The target is a YopX protein domain-containing protein from Bacteroidota, possibly a single domain of it.

Target sequence: MKYFKRHWDENRGDQYEIWGKSVWFFETGNNGEVLRQIEVYENGKILKYDNQNLEDEFGGLSDQNLDLSEFENYSIDKDEFENKWK

Starting nanobody (VHH), numbered sequentially along the chain, as is the target: QVQLVESGGGLVQAGGSLRLSCAASGRTSIIYNMAWFRQAPGKEREFVAAVLWDGGTYYADSVKGRFTISRDNAKNTVFLQMNSLKPEDTAVYYCAAIRRNNPLTAPFSISYWGQGTQVTVSS

Predicted complex (target, then binder):
Amino acid sequence: MKYFKRHWDENRGDQYEIWGKSVWFFETGNNGEVLRQIEVYENGKILKYDNQNLEDEFGGLSDQNLDLSEFENYSIDKDEFENKWK
Amino acid sequence: QVQLVESGGGLVQAGGSLRLSCAASGRTSIIYNMAWFRQAPGKEREFVAAVLWDGGTYYADSVKGRFTISRDNAKNTVFLQMNSLKPEDTAVYYCAAIRRNNPLTAPFSISYWGQGTQVTVSS
């Protein structure tokens, strides 16, 4: 398992613009398949997705593999991910 | 499954215009929000414009007033009319399909990408 944390410097671009910018956390397999996903917004909203909770009215678990070469510098340990997941 | 095929890229002088097309395949393509992203050499892929399934539109600040996104659901085609082009608009332009509820601007939320079409704006 691999774990990543990446800030995204754009608002959502939809009716939830006021949520602000976001930080994305990913748990992936070795080929970049997304297993768990957390989105943390500046207004304090937190979204969590996994195989049991694939989507809601705000979005869903990524259905594409991450390009792990683009995420190389954003690695985190499992404990940091788990602390945010809980 | 959705396939996306872009066309209409090319070389144009600054101040000129181009119209990009994105042909979508598959019946379910009508229910997606559709967008254009672009990627200049050495930069991250960035959001340009989106047209929602219900007709709403969103634009990056750098293209507002110059670019117009539209869709023709009967033809399963999305267009990007690009006017007043600048050298800074030089990039590969990608069509994208986005599930209705996903954020529009984050590439991590895109379900399908096209292959890209090159736009080069000379000064």
């Amino acid at each position: 398992m691999k774990y990543f944390k990446r800030h995204w410097d754009e608002n959502r671009g939809d009716q939830y613009e006021i949520w602000g910018k976001s930080v994305w956390f990913f748990e992936t397999g070795n080929n970049g398949e997304v297993l768990r996903q957390i989105e943390v917004y500046e207004n304090g909203k937190i979204l969590k997705y996994d195989n049991q909770n694939l989507e809601d009215e705000f979005g869903g678990l990524s259905d594409q593999n991450l390009d792990l070469s683009e995420f190389e510098n954003y690695s985190i340990d499992k404990d940091e991910f788990e602390n945010k997941w809980k | 499954q959705v396939q996306l095929v872009e066309s209409g890229g090319g070389l144009v002088q600054a101040g000129g215009s181009l119209r990009l097309s994105c042909a979508a395949s598959g019946r379910t393509s009508i229910i997606y929000n559709m967008a254009w992203f672009r990627q200049a050499p050495g930069k991250e892929r960035e959001f340009v414009a989106a047209v929602l399934w219900d007709g709403g539109t969103y634009y990056a600040d750098s293209v507002k007033g110059r670019f117009t996104i539209s869709r023709d659901n009967a033809k399963n085609t999305v267009f990007l009319q690009m006017n007043s082009l600048k050298p800074e608009d030089t990039a590969v332009y990608y069509c994208a399909a986005i599930r209705r509820n996903n954020p529009l601007t984050a590439p991590f939320s895109i379900s399908y990408w096209g292959q890209g079409t090159q736009v080069t704006v000379s000064s």

The structures and effects on binding described here come from a prediction model, so they are at best reasonable guesses, and none has been measured.

The predicted effect of Tyr58Thr+Thr105Trp on binding is strongly detrimental. In the starting design, which remains the current lead, CDR2 Tyr58 lies against the target's Gly13 and Asp14, while CDR3 Thr105 hydrogen-bonds with target Trp8, Asn11 and Arg12. The variant has no reliable docked position. Tryptophan may be too bulky for so close an approach, though the loss of the tyrosine ring could also matter.

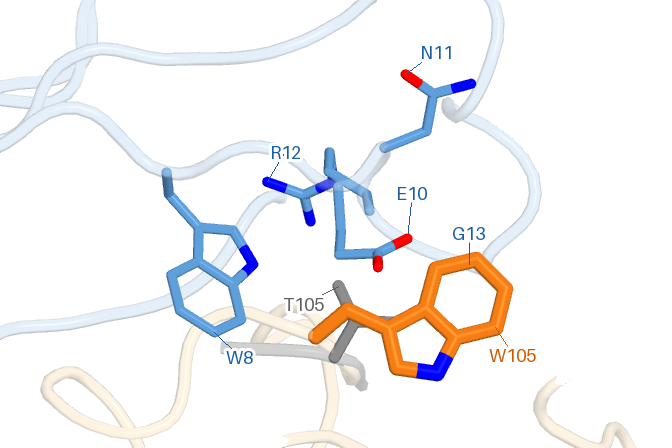
Thr105Trp beside target Trp8, Asn11 and Arg12, with the old side chain in gray, the new one in orange and target residues in blue. Dashes in these pictures mark polar contacts in a single prediction; the text follows the consensus of the predictions, so the two can differ.

The model says Asn101Leu+Leu104Gln greatly weakens the interface, and it cannot place the variant with confidence. Both positions are in CDR3. The binder's Asn101 hydrogen-bonds to the backbone of target Asp56, which a leucine side chain cannot do. Its Leu104 pairs backbone to backbone with target Arg12 and rests on Gly13 and Asp14. Either change could be responsible.

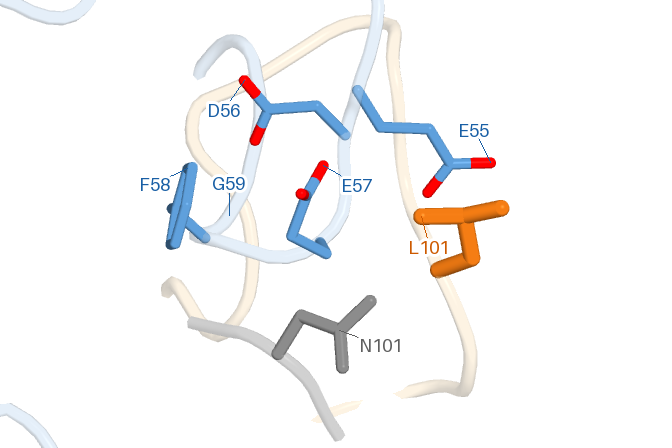
Asn101Leu near target Glu55 to Gly59, with the variant laid onto the earlier design's pose.

Carrying Pro107Tyr+Phe108Tyr, the modelled complex appears far less stable than the current lead, and its geometry is uncertain. In the lead's CDR3, Pro107 sits on target Trp8, and Phe108 occupies a largely aromatic patch formed by target Arg6, Trp8, Trp24, Phe26 and Phe71. A hydroxyl may be costly to bury there, and removing proline may loosen the loop.

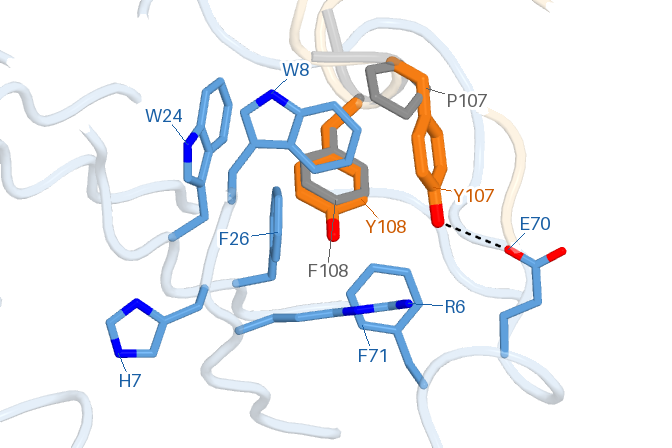
Phe108Tyr and Pro107Tyr with target Arg6, Trp8, Trp24, Phe26 and Phe71.

If the binder is mutated by Asn102Lys+Leu104Thr, it is expected to bind much less strongly. CDR3 Asn102 lies on target Gly59 and hydrogen-bonds to the backbone of Gly60, a setting that may not suit a long, charged lysine. Threonine also shortens the binder side chain facing target Gly13 and Asp14. No dependable pose emerges to separate the two effects.

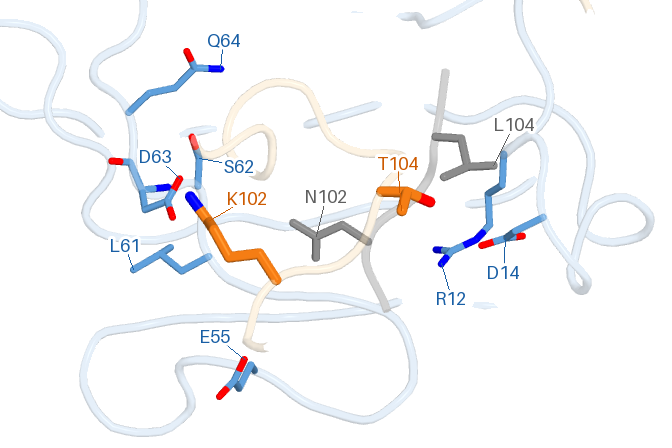
Asn102Lys and Leu104Thr, laid onto the earlier design's pose, with target Arg12, Asp14, Glu55 and Leu61 to Gln64.

For the variant Pro107Leu+Phe108Val, predicted affinity falls sharply relative to the current lead, with no convincing binding mode. The binder gives up both the proline on target Trp8 and the phenyl ring in the aromatic patch. Valine is hydrophobic, but probably too small to cover the same surface.

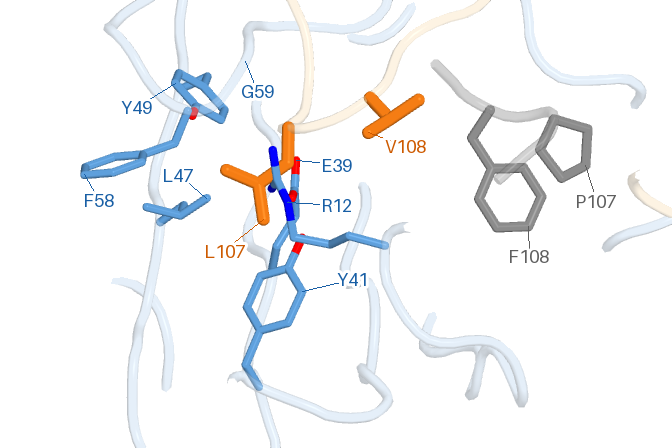
Phe108Val and Pro107Leu, laid onto the earlier design's pose, with target Arg12, Tyr41, Tyr49 and Phe58.

With Asn101Ser+Ser111Arg, the binder is predicted to grip the target much worse, and its placement is unresolved. Serine keeps binder position 101 polar but may fall short of the target's Asp56 backbone. CDR3 Ser111 hydrogen-bonds to target Asp63. Arginine could in principle pair with that carboxylate, but may be too long for a spacing that suits serine.

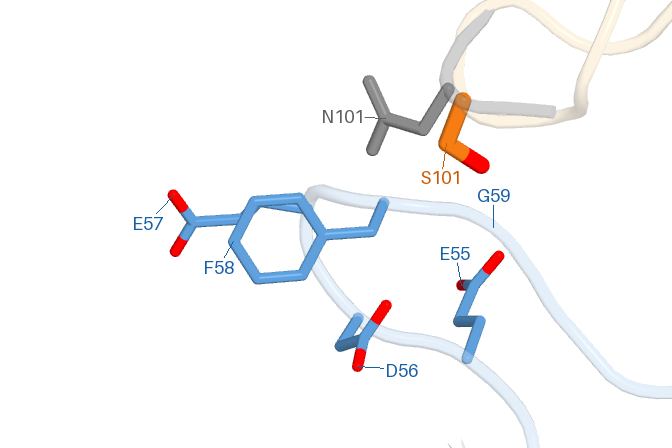
Asn101Ser alongside target Glu55 to Gly59.

The computed effect of Arg99Phe+Pro103Val on binding is highly unfavorable, leaving no trustworthy pose. CDR3 Arg99 forms a salt bridge with target Glu55 and a hydrogen bond to the Leu61 backbone, neither of which a phenyl ring can supply. The binder's Pro103 nestles against target Arg12 and Trp24, and valine lacks its restraint on the loop.

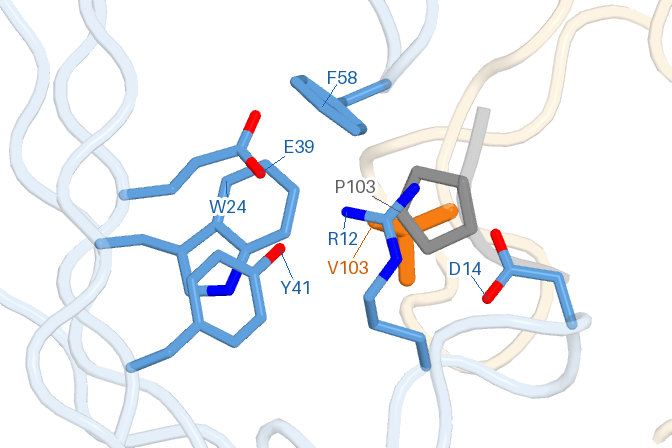
Pro103Val with target Arg12, Trp24, Tyr41 and Phe58.

According to the model, Asn102Gln+Ile110Thr strengthens the interface, and this variant becomes the current lead. The binder's Gln102 keeps the contact with target Gly59 and the hydrogen bond to the Gly60 backbone, suggesting room for a longer amide. CDR3 Thr110, like the isoleucine before it, bonds to target Gln64 through its backbone. Elsewhere, binder Arg99 gains contact with target Asp63, while binder Asn101 loses a backbone hydrogen bond to target Arg12. These small changes do not clearly explain the gain.

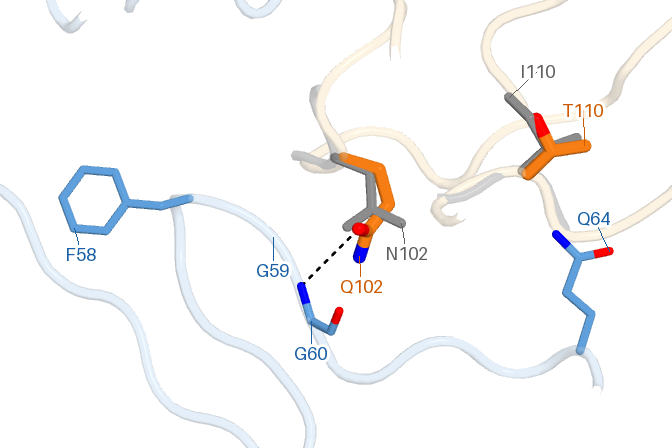
Asn102Gln and Ile110Thr with target Phe58, Gly59, Gly60 and Gln64.

Carrying Gly56Ser+Phe108Trp, the predicted complex appears more stable than the current lead, so both mutations are carried forward. The binder's Trp108 meets the same aromatic patch as phenylalanine and preserves the backbone hydrogen bond to target Ser62. Binder Asn101 regains its bond to target Arg12, and binder Thr105 adds one to target Trp8. The larger indole plausibly fills the patch better. Position 56 in CDR2 makes no lasting contact as either residue, although an indirect contribution is possible.

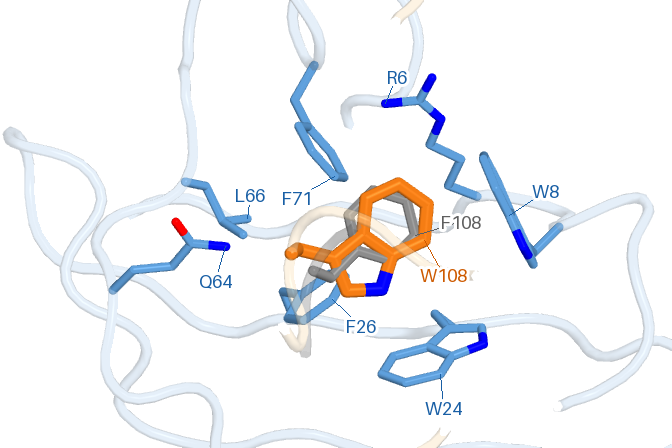
Phe108Trp among target Arg6, Trp8, Trp24, Phe26 and Phe71.

If the current lead is mutated by Arg99Met+Thr110Ser, it is predicted to bind far more weakly. In this lead, Arg99 forms its salt bridge with target Asp63 and still bonds to the Leu61 backbone, whereas Met99 holds no persistent contact. The binder's Ser110 makes a backbone hydrogen bond to target Gln64, which Thr110 now only grazes. That bond evidently does not compensate, and the lost arginine is the likelier cause.

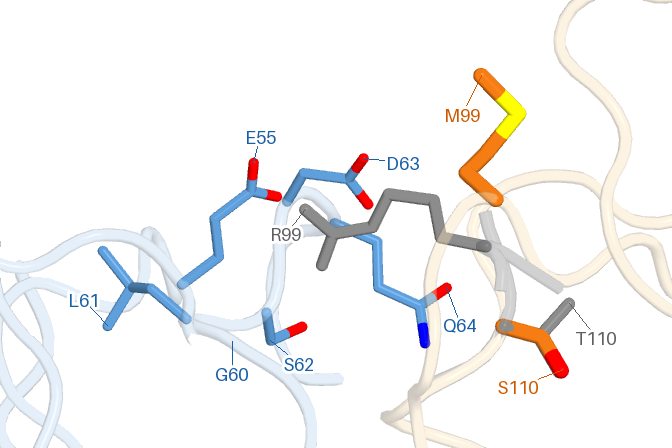
Arg99Met and Thr110Ser with target Glu55, Leu61, Asp63 and Gln64.

For the variant Arg99Thr+Ser111Ala, computed affinity drops steeply, and no reliable complex is found. Both original side chains engage target Asp63. Threonine has neither the charge nor the reach of arginine, and alanine lacks the serine hydroxyl, so the carboxylate is probably left without its binder partners.

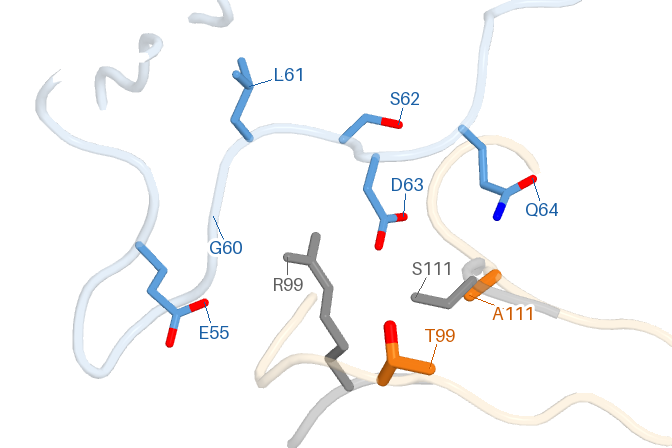
Arg99Thr and Ser111Ala with target Glu55 and Gly60 to Gln64.

With Pro107Lys+Ser111Asn, the binder is expected to hold the target far less well, again without a settled position. Lysine puts a flexible, charged chain where proline met target Trp8. Asparagine can donate a hydrogen bond, but perhaps not at the distance from target Asp63 that serine does. Every replacement of the binder's Pro107 so far has fared badly, though always alongside another mutation.

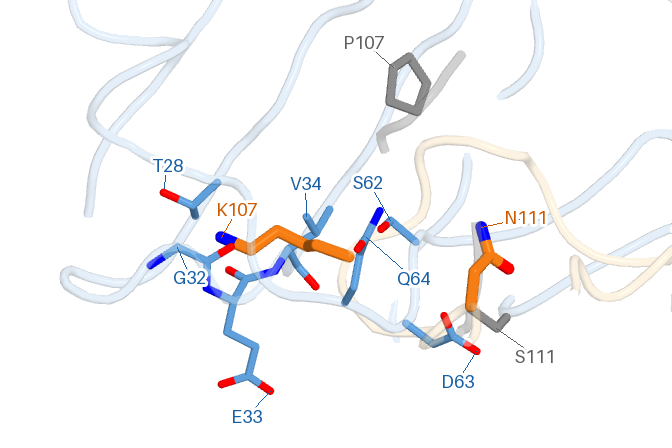
Pro107Lys and Ser111Asn, laid onto the earlier design's pose, with target Thr28, Gly32 to Val34 and Ser62 to Gln64.

The modelled effect of Tyr58Glu+Gln102Val on binding is severely detrimental, and the binder shifts on the target. Its Glu58 loses the contact tyrosine made with target Gly13, perhaps repelled by nearby Asp14. Its Val102 has no amide to offer the target's Gly60 backbone and lies against target Trp24 instead. Binder Ile30 and Tyr32 reach target Glu55 and Asp63, respectively, but binder Arg99 loses contacts with target Leu61 and Asp63, and the salt bridge from framework Glu44 to target Arg6 breaks.

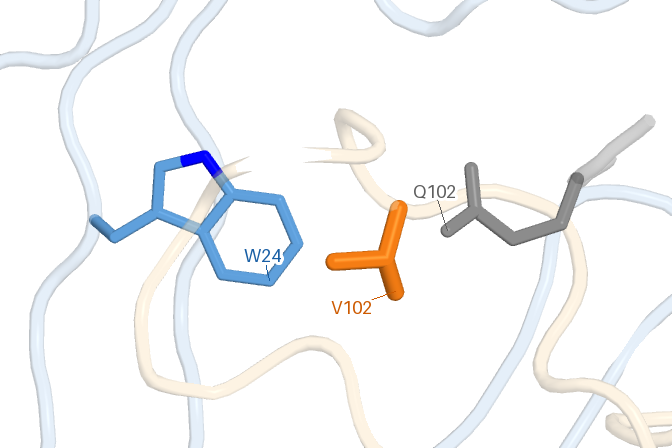
Gln102Val beside target Trp24, with the old binder laid onto the new pose.

The model indicates that Leu104Ile+Trp108Tyr substantially weakens the interface. The binder's Ile104 retains leucine's contacts with target Arg12 and Gly13. Its Tyr108 stays in the aromatic patch but hydrogen-bonds to target Arg6 instead of packing against it, and binder Asn101 loses its bond to target Arg12. The contacts change little for so large a loss. Both variants with Tyr108 do poorly, which suggests that the patch prefers a ring without a hydroxyl.

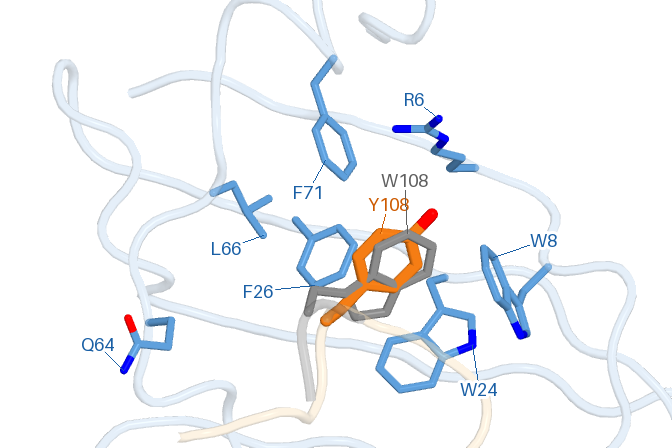
Trp108Tyr among target Arg6, Trp8, Trp24, Phe26 and Phe71.

Carrying Pro103Val+Ser111Gly, the computed complex appears much less stable than the current lead. The binder's Val103 still touches target Arg12 and Trp24, but its Gly111 cannot reproduce the serine's bond to target Asp63 and merely brushes Gln64. Binder Arg99 also loses contacts with target Leu61 and Asp63, and binder Asn101 its bond to target Arg12. Removing a proline and adding a glycine may leave CDR3 too flexible to hold this network together.

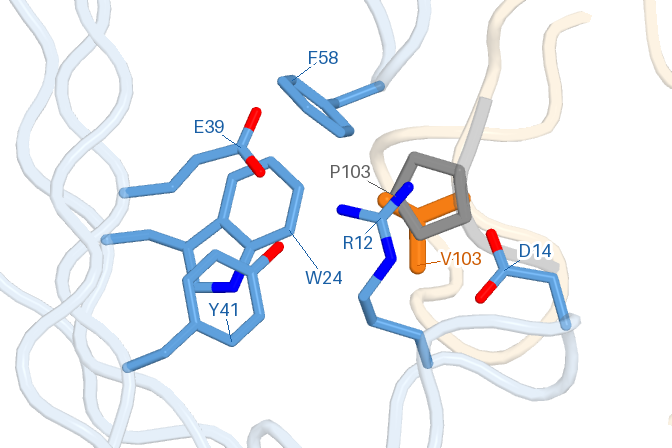
Pro103Val with target Arg12, Asp14, Trp24 and Tyr41.

If the current lead is mutated by Ile31Thr+Leu104Thr, it is predicted to bind much more strongly, and this variant takes over as the lead. The binder's Thr104 keeps the backbone pairing with target Arg12 and hydrogen-bonds to the backbone of Gly13, where leucine only packed. Framework Phe47 now meets target Glu10, and CDR2 Leu52 and Tyr58 engage target Asp14, although binder Thr105 and Ala106 each give up a contact with target Trp8. A small hydroxyl side chain may let the target loop settle closer. The earlier loss with Leu104Thr may therefore reflect its partner, Asn102Lys, or the different background. CDR1 position 31 has no stable contact before or after, but its share of the gain cannot be separated.

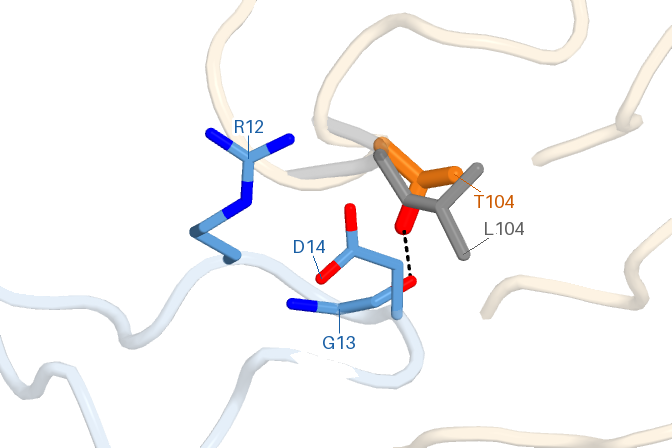
Leu104Thr beside target Arg12, Gly13 and Asp14.

For the variant Leu52Met+Asn101Ile, predicted affinity is far below that of the current lead, and no credible pose remains. Methionine alters the CDR2 side chain resting on target Asp14. Isoleucine removes the amide of binder Asn101, which here hydrogen-bonds to target Glu55 and the Asp56 backbone. Leucine, serine and isoleucine at this position all accompany large losses, consistent with a need for asparagine's length and polarity.

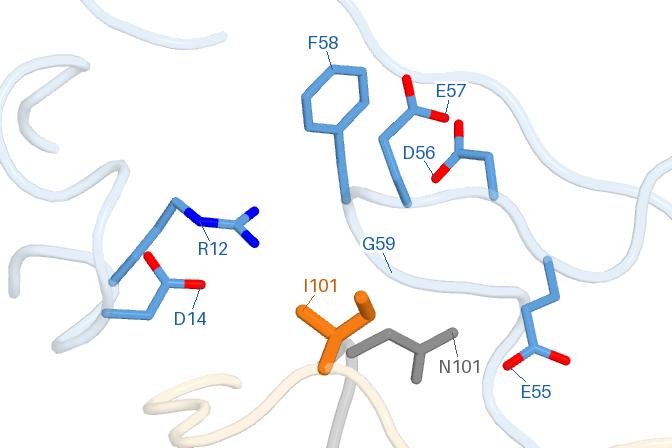
Asn101Ile with target Arg12, Asp14 and Glu55 to Gly59.

The best design overall carries Ile31Thr+Gly56Ser+Asn102Gln+Leu104Thr+Phe108Trp+Ile110Thr. It is predicted to bind far better than the starting nanobody, with a confidently modelled interface.

Final sequence: QVQLVESGGGLVQAGGSLRLSCAASGRTSITYNMAWFRQAPGKEREFVAAVLWDGSTYYADSVKGRFTISRDNAKNTVFLQMNSLKPEDTAVYYCAAIRRNQPTTAPWSTSYWGQGTQVTVSS

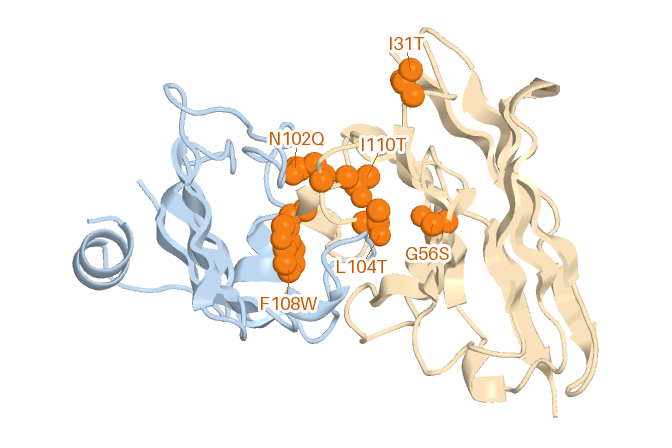
The final complex, with the target in pale blue, the binder in pale orange and the side chains that differ from the start as orange spheres.

The predictions favor a binder whose CDR3 carries most of the interface, with an aromatic anchor flanked by short polar interactions. At binder position 108, they favor tryptophan, or else phenylalanine, against target Arg6, Trp8, Trp24, Phe26 and Phe71, with prolines at binder positions 103 and 107 resting on the target's tryptophans. The target loop from Glu10 to Asp14 appears to suit threonines at binder positions 104 and 105, supported by Phe47, Leu52 and Tyr58. The target stretch from Glu55 to Asp63 offers carboxylates and exposed backbone, matched by the binder's Arg99, Asn101, an amide at 102 and Ser111. At the edge, framework Glu44 and Arg45 form salt bridges with target Arg6 and Glu70, respectively.

The predictions argue against nonpolar side chains at binder positions 99, 101 and 102, tyrosine or valine at 108, a bulky residue at 105, and replacing Tyr58, Ser111 or either CDR3 proline. Because every mutation was tested in a pair, these preferences are inferences. The gains come from conservative or compact replacements that preserve the existing backbone pairing with the target.